Side-chain replacements in a minibinder against a bacterial prolyl isomerase

The target is a bacterial peptidyl-prolyl cis-trans isomerase.

Target sequence: MPKQAILHTNRGAITVDLFPDHAPETVANFTGLATGEKSYDDGRGRSGPFYDGLVFHRIIDGFMIQGGCPTGTGTGGPGYTFKDEPHPELTFDKPYLLAMANAGPGTNGSQFFITVGKTPWLNFKHTIFGEVADQAGREIVDAIGKAPTGPGDRPLEDVVIERLEVVDN

Starting binder sequence: MTDEQYERIRKSGVFDSEEDKELFLRYAQEPGGVLPPEAQELLKRNPEAFELLIEIRAEMYGKEPEEMRRWFEEFL

In silico complex, binder last:
Amino acid sequence: MPKQAILHTNRGAITVDLFPDHAPETVANFTGLATGEKSYDDGRGRSGPFYDGLVFHRIIDGFMIQGGCPTGTGTGGPGYTFKDEPHPELTFDKPYLLAMANAGPGTNGSQFFITVGKTPWLNFKHTIFGEVADQAGREIVDAIGKAPTGPGDRPLEDVVIERLEVVDN
Amino acid sequence: MTDEQYERIRKSGVFDSEEDKELFLRYAQEPGGVLPPEAQELLKRNPEAFELLIEIRAEMYGKEPEEMRRWFEEFL
């Protein structure tokens, strides 16, 4: 069974399928941060489940929703970076893909995004490591993608990942 | 991005319009930088803005500018 995660948000639960065979280190990083099993230094003295309480801090309608920054500003991460894991079979040819945000080669940390449209200019620049698993989750992602935003594409009302659950099989 | 990097963008003189400058800043200010399509179009048509982005991102992450440039060229 492929691994899954559930983002329990204040706007509903988003179930994602993970791609450990395509992006093994990325999935291990994401799930390890989610459970608190992976050590990190977020500059805030936290420990335990990394994503619990974090927000989708950057939302661009028709493009993607982005979260996983421990400070909620887009500047934070887990205190380390790691390599890109692009895969020839995985392209941004459909919406609702789960991928790592970055600022250039090998700058993956904790931040991720979920697409709400096709984004082929991102092909092979961001590690795709999952996708939204069902229609209920896709509808929630769409609704988040249309949330009103202010400066920096920040939602006017916080969209909070209250708990990020890893589903083992 | 630091205040000094922000001022470098604002003072650069490389943009064709204030609209282009604001679009660039909107993208460049977000350090987790997922490139939106209108910013991609800007970088395609303005090589000086592209080089400015490369310099700033290389500084932010301690990467060599040439490695950063090669990576970003594939978006264009």

All structures and binding outcomes here are predictions, with no experimental measurement behind them.

The first candidate carries the binder replacements Q40F and F72M, and the pair is predicted to be harmless, scoring about level with the start. In the binder's third helix, F40 rests against target W121 as the glutamine did, so an aromatic partner for that tryptophan brings no evident gain. In the fifth helix, M72 gives up the faint contact that F72 had with target A103 and G104. Neither replacement is kept.

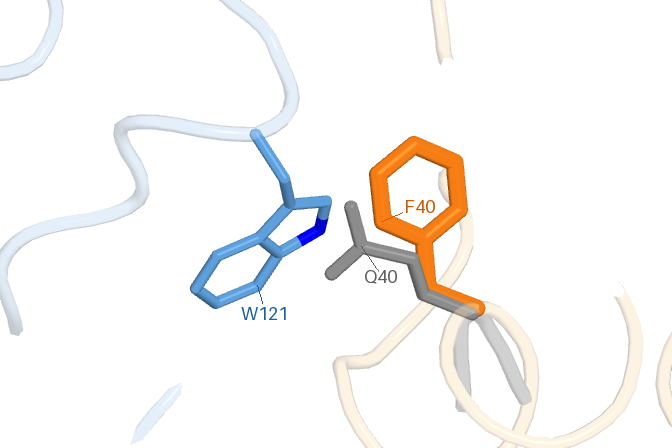
Q40F beside target W121, with the old side chain in gray, the new one in orange and the target in blue. Only one of the repeated predictions is pictured each time, with dashes for its possible hydrogen bonds; only those that persist from model to model count as bonds in the text.

P37F with M68Q also scores about the same as the starting design. Position 37, in the third helix, meets target W121 with either ring. In the fifth helix, Q68 trades the methionine's packing against target P105 for a hydrogen bond to the backbone of target A103. Binder G33 gains a backbone bond to target N102, but packing against target L122, T107 and P105 is lost elsewhere. Gains and losses may cancel, and the start is retained.

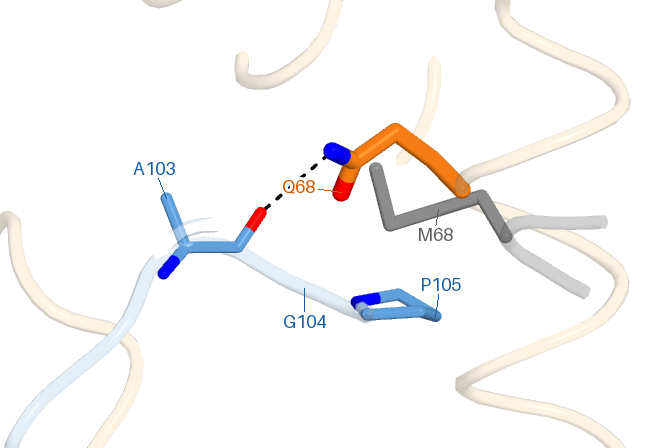
M68Q with target A103, G104 and P105.

A candidate with E67L and W71K is predicted to bind more weakly than the start. Both original residues lie in the fifth helix, E67 against target P105 and W71 across target N102, G104, P105 and K125. The variant cannot be placed reliably, so its contacts are unknown. Plausibly, lysine removes a broad packing surface while bringing a positive charge close to target K125.

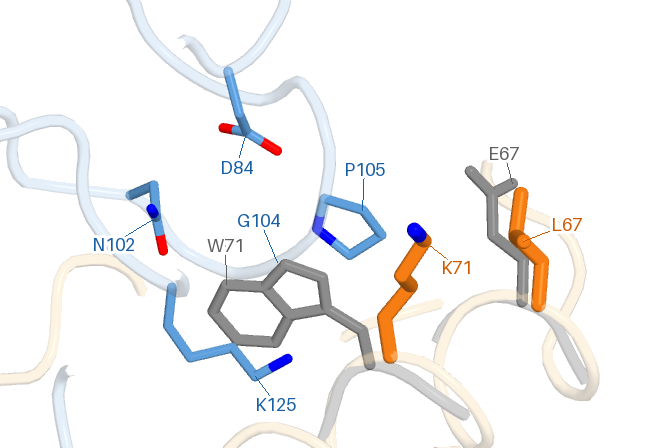
W71K and E67L, laid onto the earlier design's pose, with target D84, N102, G104, P105 and K125.

Together, V34M and W71L are predicted to be harmful. V34, in the loop between the binder's second and third helices, sits among target F63, A101, F113 and L122, its backbone hydrogen-bonded to target R58. No dependable complex emerges for the variant. Methionine may be too long for this hydrophobic pocket, or leucine may cover too little of the surface that W71 occupied.

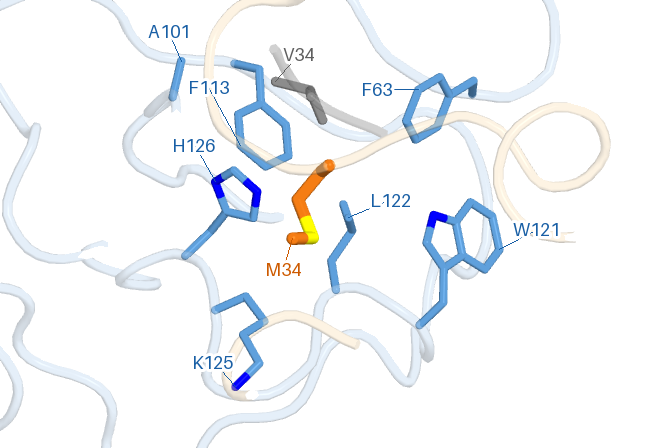
V34M, superimposed on the earlier design's pose, among target residues including F63, A101, F113 and L122.

The combination of E30M, R57H and K63E scores below the start. Loop residue E30 originally hydrogen-bonds to target H57 and lies against target G74, while binder R57 grazes target A103 and binder K63 grazes target P105 to T107. The new binding mode is uncertain. Losing the glutamate's polar contact could matter, but so could the altered charges at the other positions.

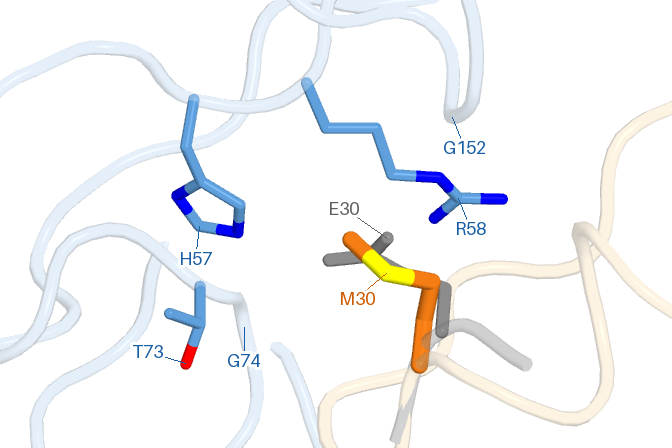
E30M with target H57, R58, T73, G74 and G152.

With W71F and F75M, the binder is predicted to bind far more tightly than the start. In the fifth helix, F71 preserves the tryptophan's contacts with target N102, G104, P105 and K125, while M75 keeps target L122 and K125 but leaves target W121. Binder F72 now settles against target A103, and P31 eases away from target T75. A smaller ring and a flexible hydrophobic neighbour may let the helix seat better, although these modest shifts hardly explain so large a gain. Both replacements are carried forward in the best design so far.

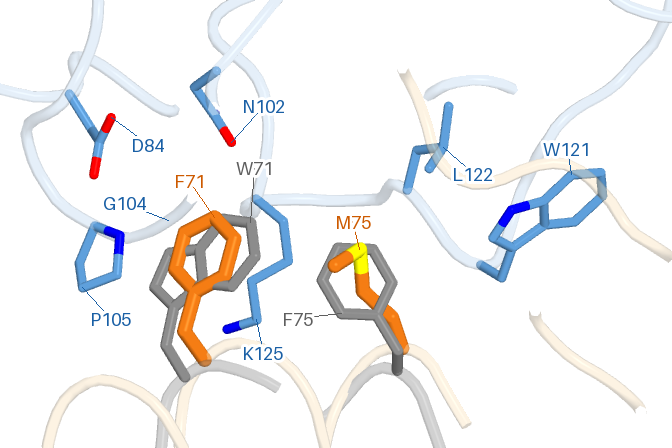
W71F and F75M with target residues including N102, P105, W121, L122 and K125.

Adding L35V and F71V to that design is predicted to be very harmful. Loop residue L35 had both packed against target W121 and hydrogen-bonded to it through the backbone, and F71 had spanned target N102, G104, P105 and K125. The variant finds no convincing position on the target. Valine is shorter than either residue and may fail to reach at one or both sites.

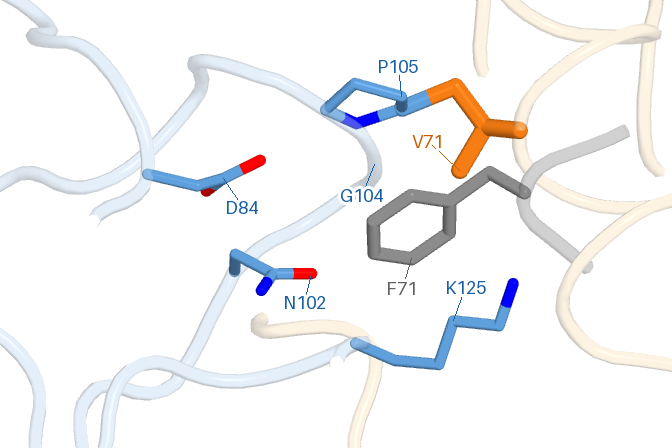
F71V with target D84, N102, G104, P105 and K125.

Paired with M68W, F71V again scores far below the best design so far. M68 and F71 had shared the surface of target G104 and P105, and their replacements cannot be located with confidence. The recurrence of F71V casts suspicion on the loss of the ring, though a bulky tryptophan at 68 could also crowd this target loop.

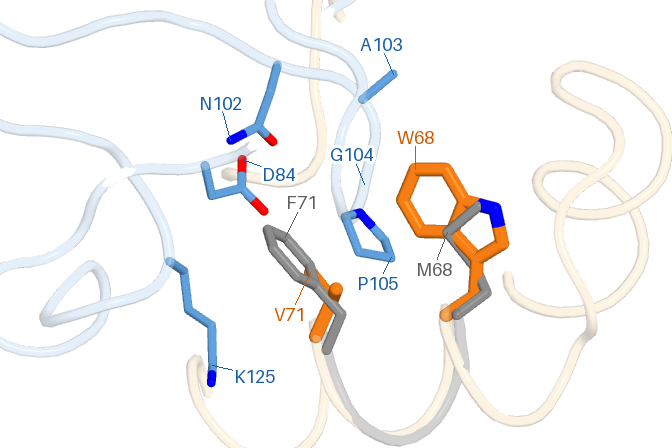
F71V and M68W, laid onto the earlier design's pose, with target D84, N102 to P105, and K125.

The candidate bearing R26G and G33Y is predicted to bind more weakly. In the second helix, R26 only brushed target G152, and glycine makes no lasting contact. In the loop, Y33 forms a backbone hydrogen bond with target N102, where G33 lightly touched target R58, Q66 and N102. However, V34 loses a backbone bond to target Q66. Tyrosine may strain a loop suited to glycine, and glycine may loosen the helix.

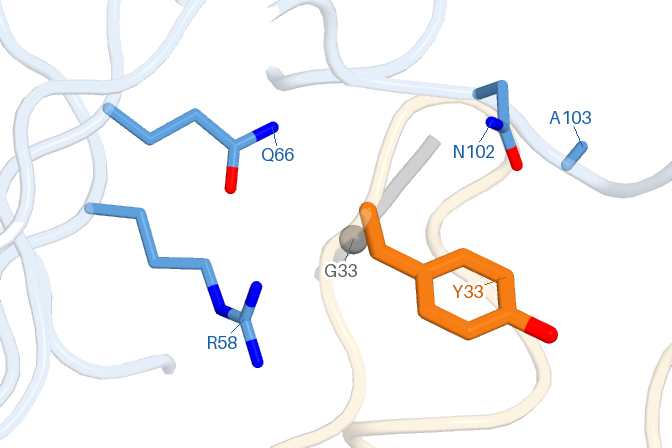
G33Y with target R58, Q66, N102 and A103.

P31F and K63R together score below the best design so far. Where the loop proline skimmed the surface, F31 forms a backbone hydrogen bond with target G74 and lies against target T75, T107 and Q111. R63 keeps the lysine's bond to the backbone of target P105 and also reaches target G106. Binder G33 and R57 gain hydrogen bonds too, but E30 loses target G74, and V34 loses target Q66 and H126. The large ring may win its contacts by displacing the rest of the loop.

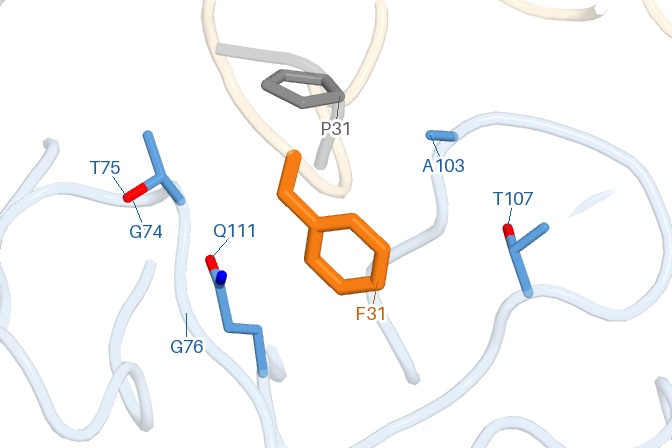
P31F with target G74, T75, G76, A103, T107 and Q111.

Much weaker binding is predicted for L35K, E67D and E74F. Beforehand, L35 contacts target W121, E67 contacts target P105, and E74, in the fifth helix, forms a salt bridge with target K125. The variant has no trustworthy bound structure. Phenylalanine cannot form that salt bridge, and lysine puts a charge where leucine offered a nonpolar surface, so either could contribute.

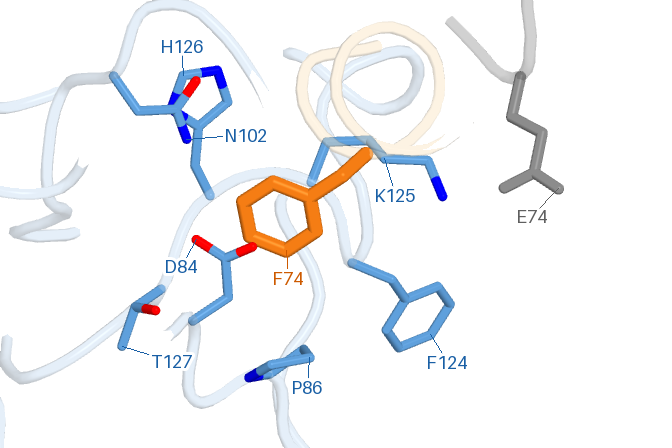
E74F, superimposed on the earlier design's pose, with target residues including D84, F124, K125 and H126.

Q40W with M75E is predicted to be harmful. W40 keeps the glutamine's contact with target W121 and extends to target K125. E75 touches target W121 and K125 but abandons target L122, which methionine reached, and forms no salt bridge. Binder Y27 and R57 gain contacts, while V34, P37 and F72 lose some. A likely cost is the placement of a carboxylate on a largely hydrophobic patch.

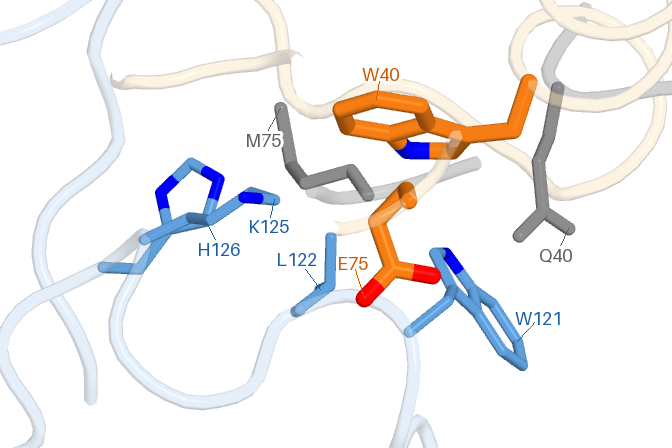
M75E and Q40W with target W121, L122, K125 and H126.

A candidate combining L35V and M68E scores far below the best design so far. L35 had rested on target W121 and M68 on target G104 and P105, and where their replacements sit is unresolved. The branched valine may reach the tryptophan poorly or alter the loop backbone, while glutamate brings charge to a nonpolar contact.

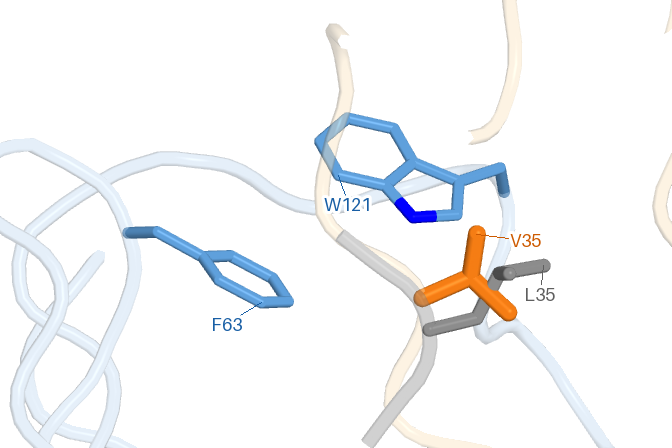
L35V with target F63 and W121.

L35E and M75Q are jointly predicted to be very harmful. E35 retains the backbone hydrogen bond to target W121 but loses the leucine's packing against it, and Q75 shifts from target L122 to W121 while keeping target K125. Gains at binder P31 and R57 accompany losses at E30 and V34. The pattern suggests that target W121 and L122 need hydrophobic partners, and that the backbone bond alone is insufficient.

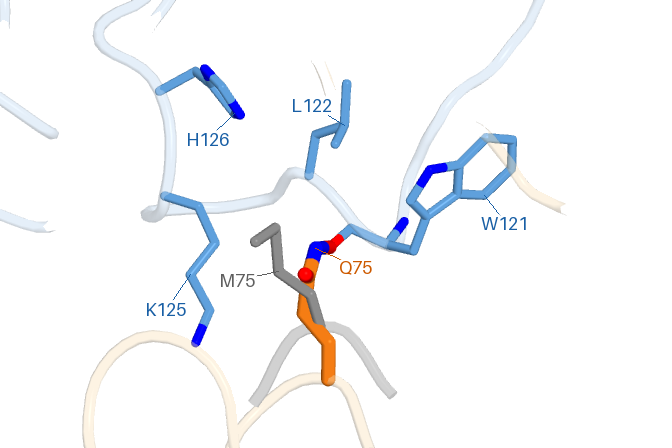
M75Q with target W121, L122, K125 and H126.

With E30D and F71P, the design is predicted to bind far more weakly. In the best design so far, E30 hydrogen-bonds to target H57, forms a salt bridge with target R58 and touches target G74. No reliable arrangement is found for the variant. Aspartate keeps the charge with less reach, whereas proline removes the ring lying between target P105 and K125 and probably distorts the fifth helix.

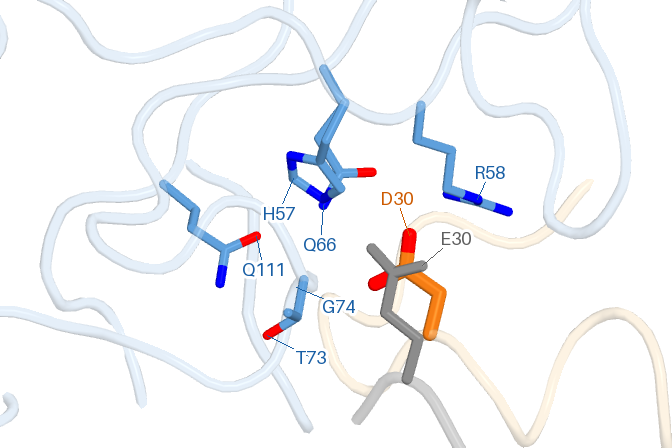
E30D with target H57, R58, Q66, T73, G74 and Q111.

The set P31I, Y61L and E74Y scores far below the best design so far. I31 meets target T75 more fully than proline did. In the fourth helix, however, L61 scarcely reaches target A103, where tyrosine covered target A103 and T107. Y74 still touches target K125 but loses the salt bridge, and binder M68 and F72 withdraw from target G104 and A103, respectively. The lost ring and lost charge pair are both plausible causes.

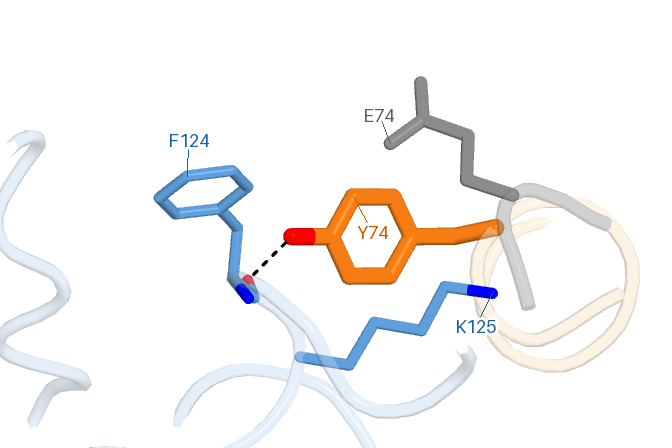
E74Y with target F124 and K125.

P31I combined with P36S and K44R is predicted to be helpful. Here I31 replaces the proline's glancing contacts with backbone hydrogen bonds to target G74 and A103 and packing against target T75 and G76. Unlike proline, isoleucine has a backbone NH to donate, and it may fit more easily than phenylalanine. Loop residue S36 keeps target F63 but loses target I60, and position 44 makes no persistent contact before or after. Binder R57 gains a hold on target A103, although hydrogen bonds from E30 to target H57 and from V34 to target Q66 disappear. No replacement is isolated, and all three pass into the new best design so far.

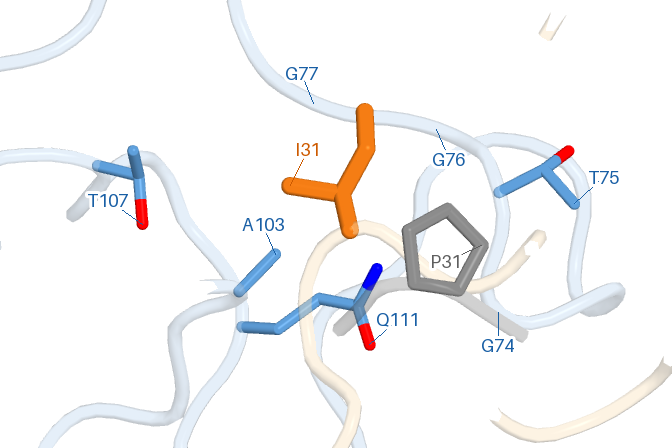
P31I with target G74 to G77, A103, T107 and Q111.

On that background, A39M and Y61W score above the best design so far. Position 39, in the third helix, has no stable contact with the target as either residue. W61 retains the tyrosine's packing against target A103 and T107 and extends to target T81. The larger ring is the likelier source of the gain, though an indirect effect of M39 cannot be excluded. Both are kept.

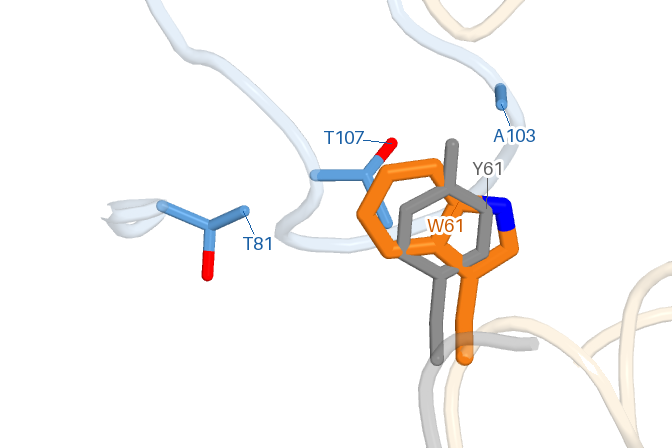
Y61W with target T81, A103 and T107.

This candidate is the best overall. It carries P31I, P36S, A39M, K44R, Y61W, W71F and F75M, has a confidently modelled interface, and is predicted to bind far more tightly than the start.

Final binder sequence: MTDEQYERIRKSGVFDSEEDKELFLRYAQEIGGVLSPEMQELLRRNPEAFELLIEIRAEMWGKEPEEMRRFFEEML

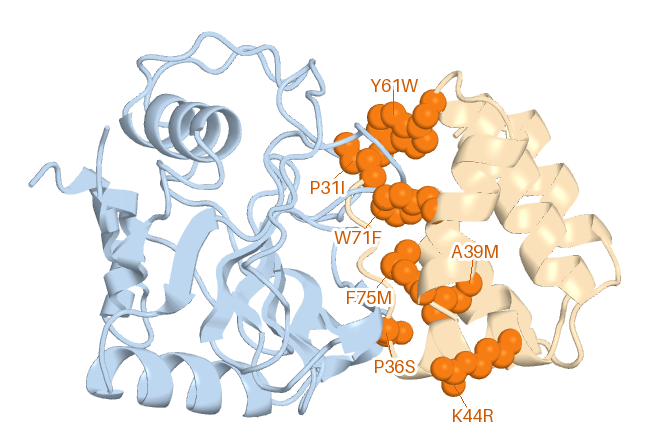
The final complex, with the target in pale blue, the binder in pale orange and side chains that differ from the start as orange spheres.

Because replacements always came in groups, the preferences of individual positions remain inferences. The predictions favor a binder loop that sets a compact hydrophobic residue, V34, among target F63, A101, F113, L122 and H126, and lays L35 against target W121. The loop's backbone supplies hydrogen bonds to target R58, Q66, G74, N102 and W121, with glutamate retained at binder position 30, isoleucine at 31 and glycines at 32 and 33. In the helices, they favor a large aromatic at 61 against target T81, A103 and T107, phenylalanine at 71 between target P105 and K125, a flexible hydrophobic residue at 75 beside target L122, and glutamate at 74 to pair with target K125.

Binder positions 37, 40 and 72 appear more tolerant. The predictions disfavor designs that shorten or charge residue 35, remove the aromatic ring at 61 or 71, make 75 polar, or give up the acid at 74. Nor do they reliably reward extra contacts: bulk appears useful where it extends existing packing and leaves the loop and the fifth helix seated.